The target was an MmcQ-like protein from Clostridiaceae.

Target sequence: MSENYRDMIIGHALSKKRAVSSFPFDDTTEVFKVSGRIFMLVNKEEPFEISLKCDPQRAVELRSMFGFIRPGYHLNKKHWITVAVEGSMGIGFYEELIDHSYQQVVNKLTKSEKDELRDTE

Starting binder: MATFDDLLNRIKSLEKSIKKGERDTSLNKAESIKNDFEAGEFSEKDKKIIRKKFNEAKDKFYKEFLQ

Structure prediction before any mutation:
Amino acid sequence: MSENYRDMIIGHALSKKRAVSSFPFDDTTEVFKVSGRIFMLVNKEEPFEISLKCDPQRAVELRSMFGFIRPGYHLNKKHWITVAVEGSMGIGFYEELIDHSYQQVVNKLTKSEKDELRDTE
Amino acid sequence: MATFDDLLNRIKSLEKSIKKGERDTSLNKAESIKNDFEAGEFSEKDKKIIRKKFNEAKDKFYKEFLQ
Repeated sequence: MSENYRDMIIGHALSKKRAVSSFPFDDTTEVFKVSGRIFMLVNKEEPFEISLKCDPQRAVELRSMFGFIRPGYHLNKKHWITVAVEGSMGIGFYEELIDHSYQQVVNKLTKSEKDELRDTE
Repeated sequence: MATFDDLLNRIKSLEKSIKKGERDTSLNKAESIKNDFEAGEFSEKDKKIIRKKFNEAKDKFYKEFLQ
């Protein structure tokens, strides 16, 4: 059950418009980008963890509600969270957090970059 | 093959590009350094030093570009 979540999470992130990924620093941390800006980091080793950009107030609330959500490891702790992917939550929980992160990054694109993103599909 | 000194100099160059805010250049340098490190033959002592310096550069990259 939980092992299927890895493929679903990665697939969902790559389904986002113009999302791409690579391994720029090692073979275990996959970096997901839109228009050159990172919206997700995935550590593929156990425990399976993802790091996502998050609205600062929401990040505080999520960390207070869930023990498996922590401040972003090696990242700006106000804007990034690290989520241990456990079998206790439905896949939609993680998909919504990925969508939130993607949107947070897209909101910061220049007008030209936003126009390019909209026009290429 | 990359030497120990070559990789350390390239990590310093990576850090300079990070400080200049050159995101795409920094990612390209990082991937090139990683690939050459993995393909090369180094003592365990040298590997430990390279990994430490490269991880420090990685942390700087994330701090600069993941605001």

All structures and binding outcomes here were computed, not measured.

The first design, p.Phe54Tyr, added a hydroxyl to a ring in the binder's third helix that rested on target Phe25. Predicted binding fell below that of the start. No reliable pose emerged, leaving the cause unclear.

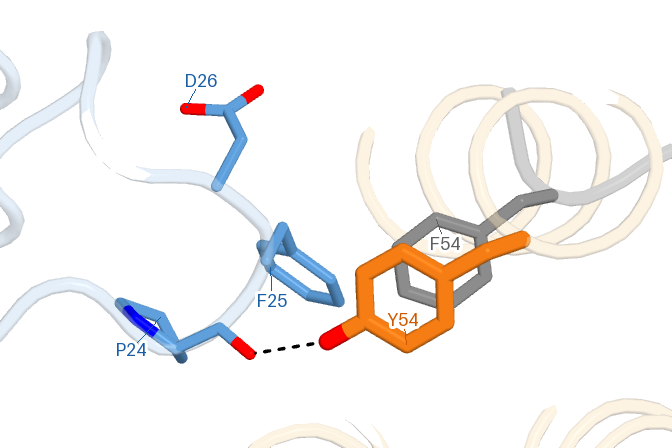
p.Phe54Tyr near target Pro24, Phe25 and Asp26, with the old side chain gray, the new one orange and target residues blue. These views use one predicted model apiece and draw its polar contacts as dashes; the text counts only contacts that most of the models share.

On the same helix, p.Asp59Glu lengthened an acid lying against target His74. It seemed to leave predicted affinity intact. Glutamate kept the contact, apparently adding nothing, and was not carried forward.

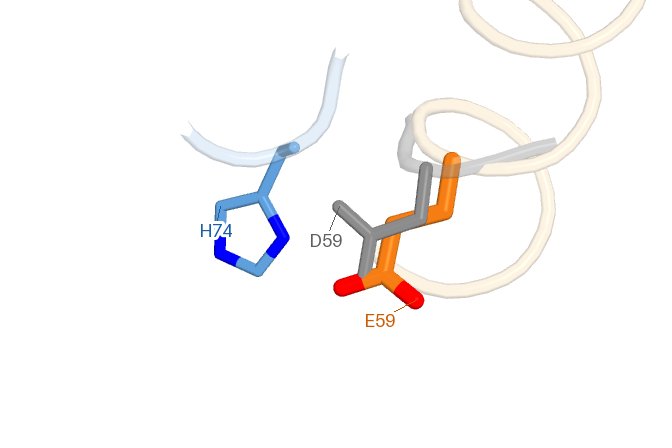
p.Asp59Glu beside target His74.

In p.Ala30Glu/Glu31Arg/Glu38Leu/Phe61Ile, the old Ala30 and Phe61 touched target Phe25, while the glutamates lay near target Pro24 and Asp27. Modelled engagement waned. There was no dependable pose, though a charge beside the Phe25 ring may have been costly.

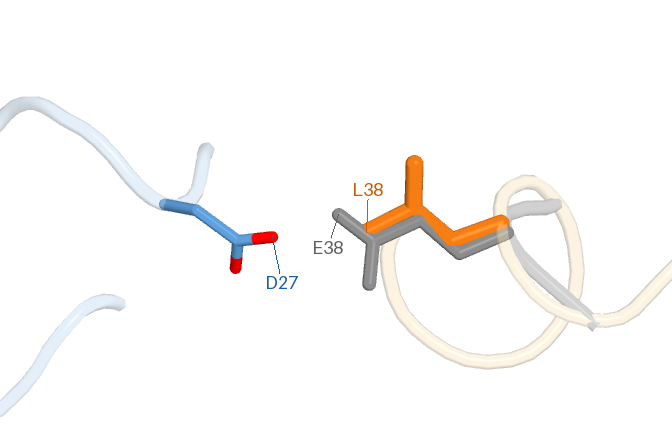
p.Glu38Leu overlaid on the earlier pose, with target Asp27.

Next, p.Ala30Trp/Lys34Arg/Phe54Ile/Tyr62Arg changed four residues surrounding target Phe25. This form was predicted to grip less tightly. It could not be placed confidently, perhaps because the ring's surroundings had been reshaped.

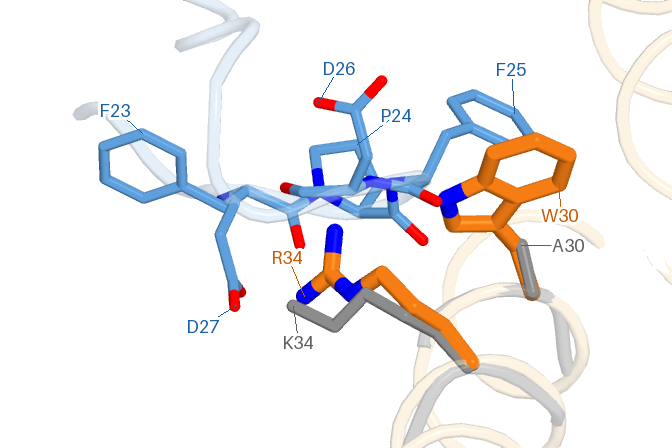
p.Ala30Trp/Lys34Arg overlaid on the earlier pose, with target Phe23 through Asp27.

On the second helix, p.Glu38Asn removed a negative charge near target Asp27. With it, the binder was predicted to bind far more avidly, and it became the working design. Asparagine hydrogen-bonded to Asp27, probably turning repulsion into attraction. Binder Leu27 and Glu31 also settled against target Phe25 and Pro24, respectively.

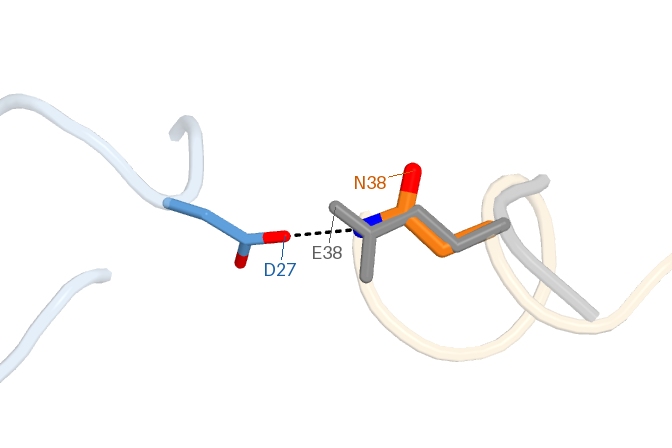
p.Glu38Asn beside target Asp27.

The design p.Asp24Gly/Leu27Pro/Ala30Gly/Leu66Tyr altered second-helix residues near target Gly36, Pro24 and Phe25, plus a loop leucine nestled against target Ile38, Leu75 and Trp80. The computed result was a large loss in binding. No convincing pose formed; proline and glycines may have destabilized the helix.

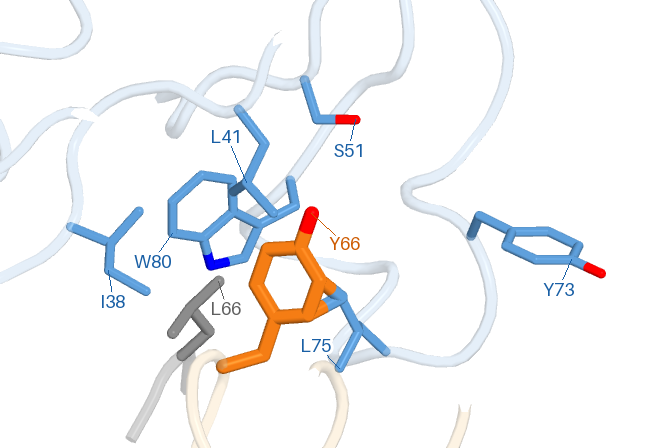
p.Leu66Tyr among target Ile38, Leu41, Leu75 and Trp80.

With p.Leu27Met/Ala30Gly/Phe54Ala/Gln67Arg, three residues touching target Phe25 changed, along with the terminal glutamine that grazed target Asn76 and Trp80. This seemed to diminish predicted affinity. Packing around Phe25 thinned, which likely outweighed a new salt bridge from binder Lys58 to target Asp26.

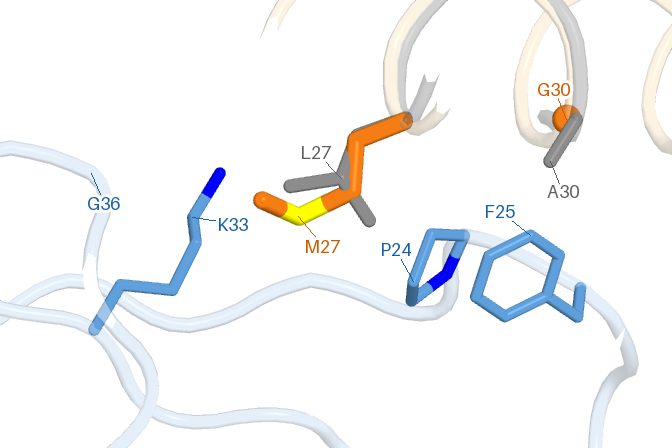
p.Leu27Met/Ala30Gly with target Pro24, Phe25 and Lys33.

The single replacement p.Ala30Val enlarged a small side chain facing target Phe25. Modelled engagement waned sharply. Valine still touched the ring, but binder Phe54 no longer did, and binder Glu31 lost its backbone hydrogen bond to target Pro24. The branched side chain probably wedged the surfaces apart.

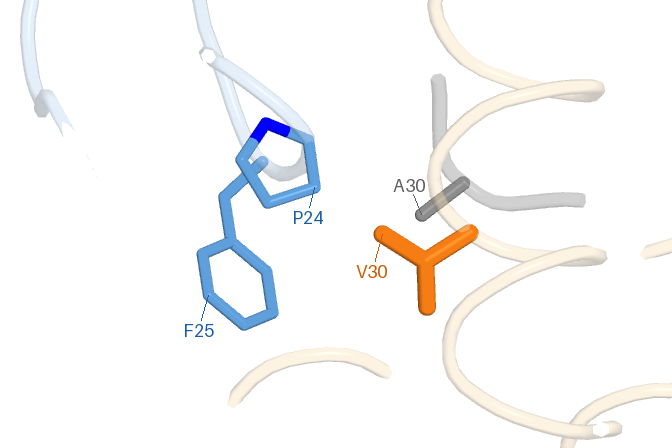
p.Ala30Val beside target Pro24 and Phe25.

Then p.Glu31Phe/Phe54Met/Lys58Thr/Tyr62Met replaced a neighbor of target Pro24 and three third-helix residues lying against target Phe25. This form was expected to grip far less tightly. Without a trustworthy pose, no individual replacement could be blamed.

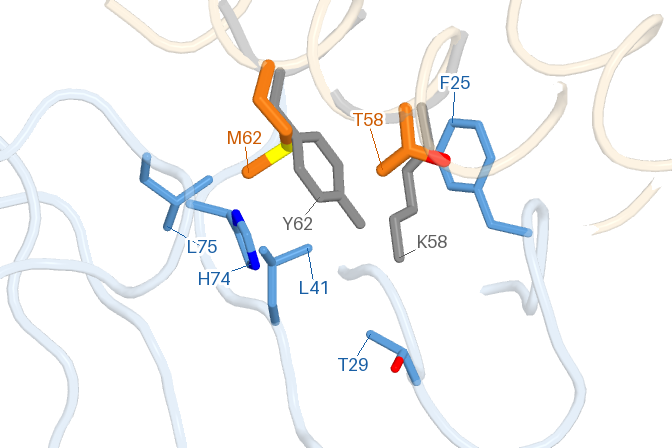
p.Lys58Thr/Tyr62Met overlaid on the earlier pose, with target Phe25, Leu41 and Leu75.

In p.Asp24Phe/Ala30Ser/Glu31Arg/Tyr62Trp, the old residues bordered target Gly36, Phe25, Pro24 and Leu75. The binder was predicted to bind much less avidly. Its placement was uncertain, although larger residues at binder positions 30 and 62 might have crowded Phe25.

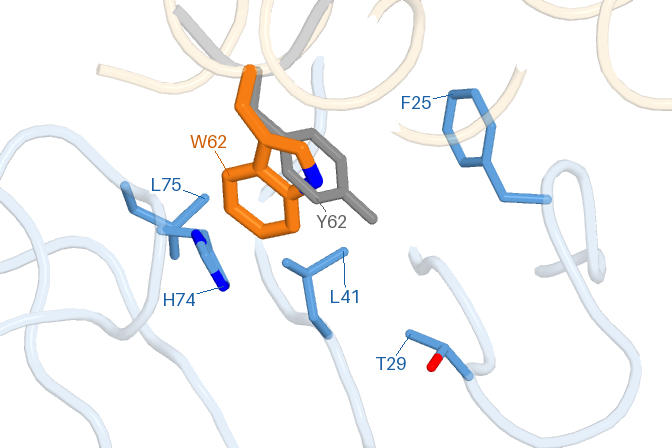
p.Tyr62Trp overlaid on the earlier pose, with target Phe25, Leu41 and Leu75.

At the binder's tail, p.Gln67His replaced a residue that brushed target Lys53, Asn76, His79 and Trp80. Computed binding showed a loss relative to the working design. Histidine leaned on Asn76, a contact that did not explain the decline.

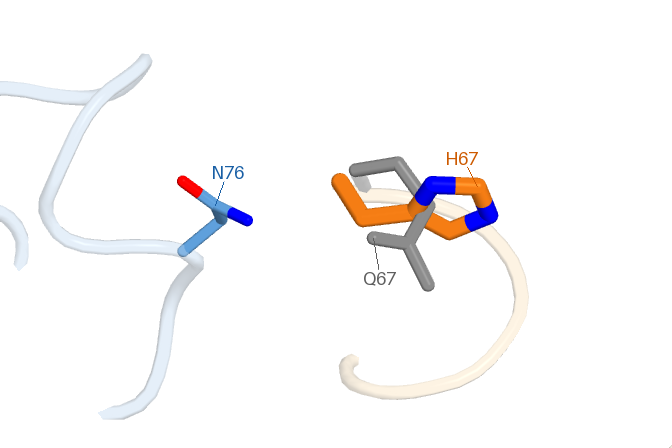
p.Gln67His beside target Asn76.

Early in the second helix, p.Arg23Glu reversed a charge. The arginine had hydrogen-bonded to the backbone of target Ser35 and Gly36, but sat close to positively charged target Arg37. The replacement seemed to enhance predicted affinity greatly and joined the working design. Glutamate lay against Arg37 and hydrogen-bonded to the backbone of target Ile38, while binder Asp24 gained a salt bridge to target Lys33. Relief of charge repulsion was a likely reason.

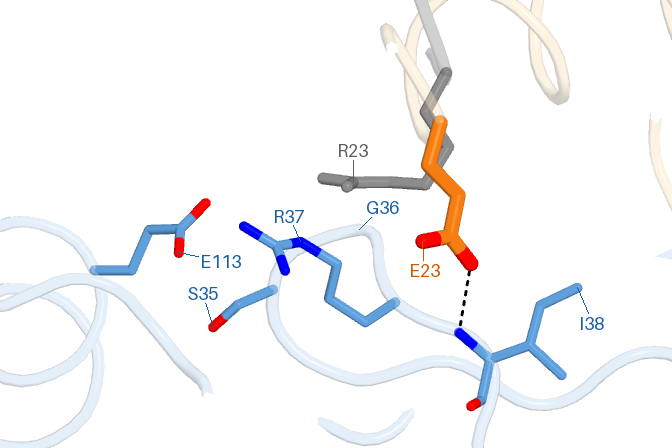
p.Arg23Glu with target Ser35, Gly36, Arg37 and Ile38.

Next door, p.Asp24Thr replaced the acid that now paired with target Lys33 and touched target Gly36. Modelled engagement dropped steeply. Threonine hydrogen-bonded to the Gly36 backbone, apparently a poor substitute for the salt bridge, and binder Leu66 lost a backbone hydrogen bond to target Asn76.

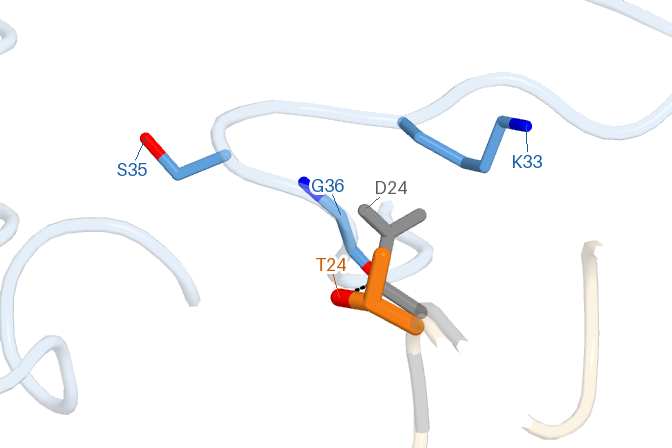
p.Asp24Thr with target Lys33, Ser35 and Gly36.

The design p.Leu8Ile/Lys19Ala/Glu23Leu/Asn38Lys changed two first-helix residues without lasting target contacts, the glutamate beside target Arg37, and the asparagine that by now only skimmed target Asp27. This form was predicted to grip more tightly and became the working design. Leu23 nestled against target Lys33, Gly36, Arg37 and Ile38, and Lys38 formed a salt bridge with Asp27, although binder Asp24 and Leu27 lost some packing. Broader nonpolar contact and the new charge pair plausibly helped, but neither was tested alone.

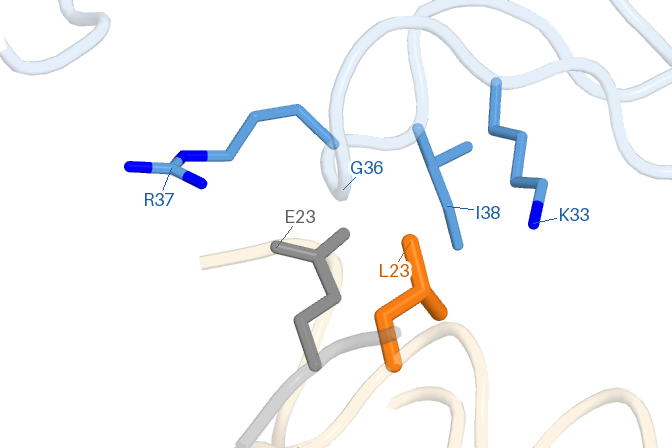
p.Glu23Leu among target Lys33, Gly36, Arg37 and Ile38.

In p.Asp24Tyr/Phe54Pro/Tyr62His/Leu66Val, the old residues supplied the salt bridge to target Lys33 and covered target Phe25, Ile38, Leu41 and Trp80. The binder was expected to bind far less avidly. No credible pose appeared; losing the acid and putting proline in a helix were both possible causes.

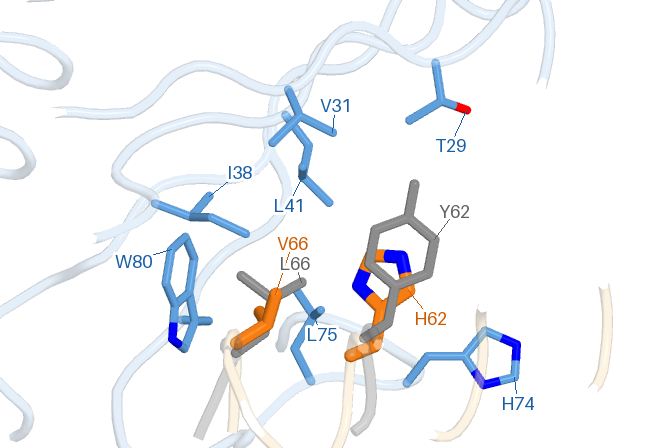
p.Tyr62His/Leu66Val overlaid on the earlier pose, with target Ile38, Leu41 and Trp80.

Back at the tail, p.Gln67Glu added a negative charge to a residue that now made a backbone hydrogen bond with target Trp80. The computed result was a large loss in binding. Glutamate merely grazed target Tyr73, suggesting that the tail had slipped from its anchor.

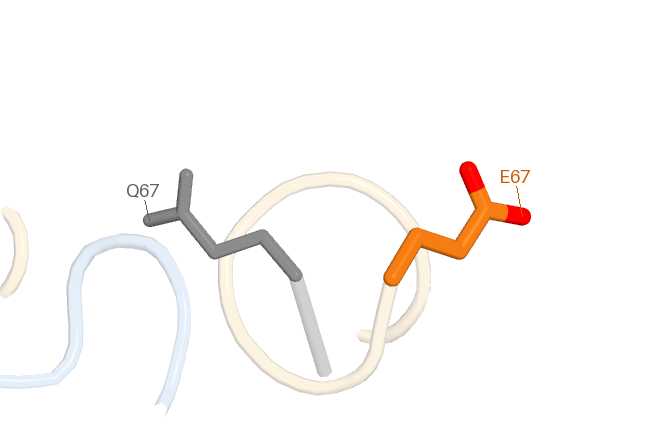
p.Gln67Glu with the old binder overlaid on the new pose and no target residue close enough to draw.

The design p.Leu27Glu/Glu31Leu/Lys34Gly/Gln67Glu combined that tail replacement with changes to two neighbors of target Pro24 and a lysine contacting target Phe23, Phe25, Asp26 and Asp27. It seemed to diminish predicted affinity greatly. Binder Glu27 paired with target Lys33, but Gly34 kept none of the lysine's contacts, and binder Lys38 lost its salt bridge. Those losses may have mattered, though the tail replacement had been damaging even alone.

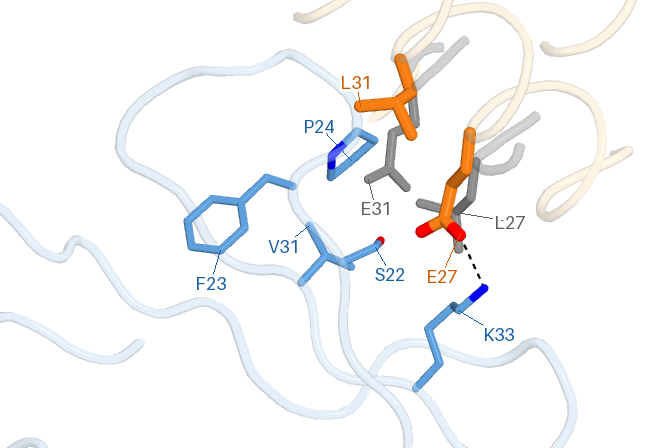
p.Leu27Glu/Glu31Leu with target Ser22, Pro24 and Lys33.

The best design overall was p.Leu8Ile/Lys19Ala/Arg23Leu/Glu38Lys, written relative to the start. It had a confidently modelled interface and far better predicted binding than the starting binder.

Final binder: MATFDDLINRIKSLEKSIAKGELDTSLNKAESIKNDFKAGEFSEKDKKIIRKKFNEAKDKFYKEFLQ

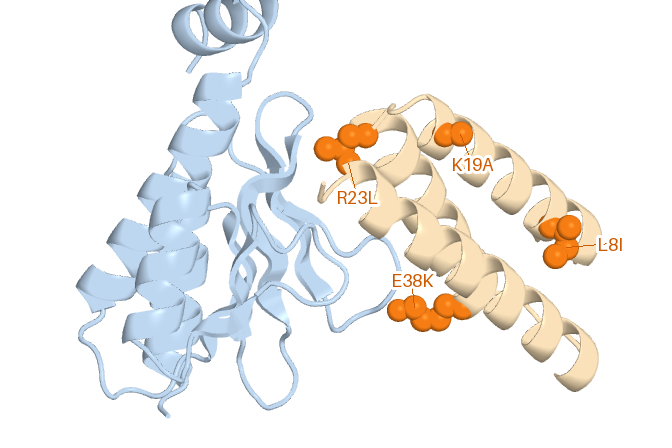
The final complex, with the target pale blue, the binder pale orange and side chains that differ from the start as orange spheres.

The predictions favored a binder that cradled target Phe25 with a small Ala30, aromatic Phe54 and Phe61, and the long side chains of Lys34 and Lys58. Even modest enlargement at binder position 30 or 54 was unfavorable. Binder Tyr62 and Leu66 covered the target's hydrophobic Ile38, Leu41 and Trp80, though neither was varied alone, and glutamine suited binder position 67 better than histidine or glutamate.

Around that core, the predictions favored compatible charges: aspartate at binder position 24 for target Lys33, asparagine or lysine at 38 for target Asp27, and glutamate or leucine at 23 beside target Arg37. Designs that put glycine or proline into the contacting helices fared poorly, always alongside other replacements. The clearest things to avoid were crowding target Phe25 and setting like charges face to face.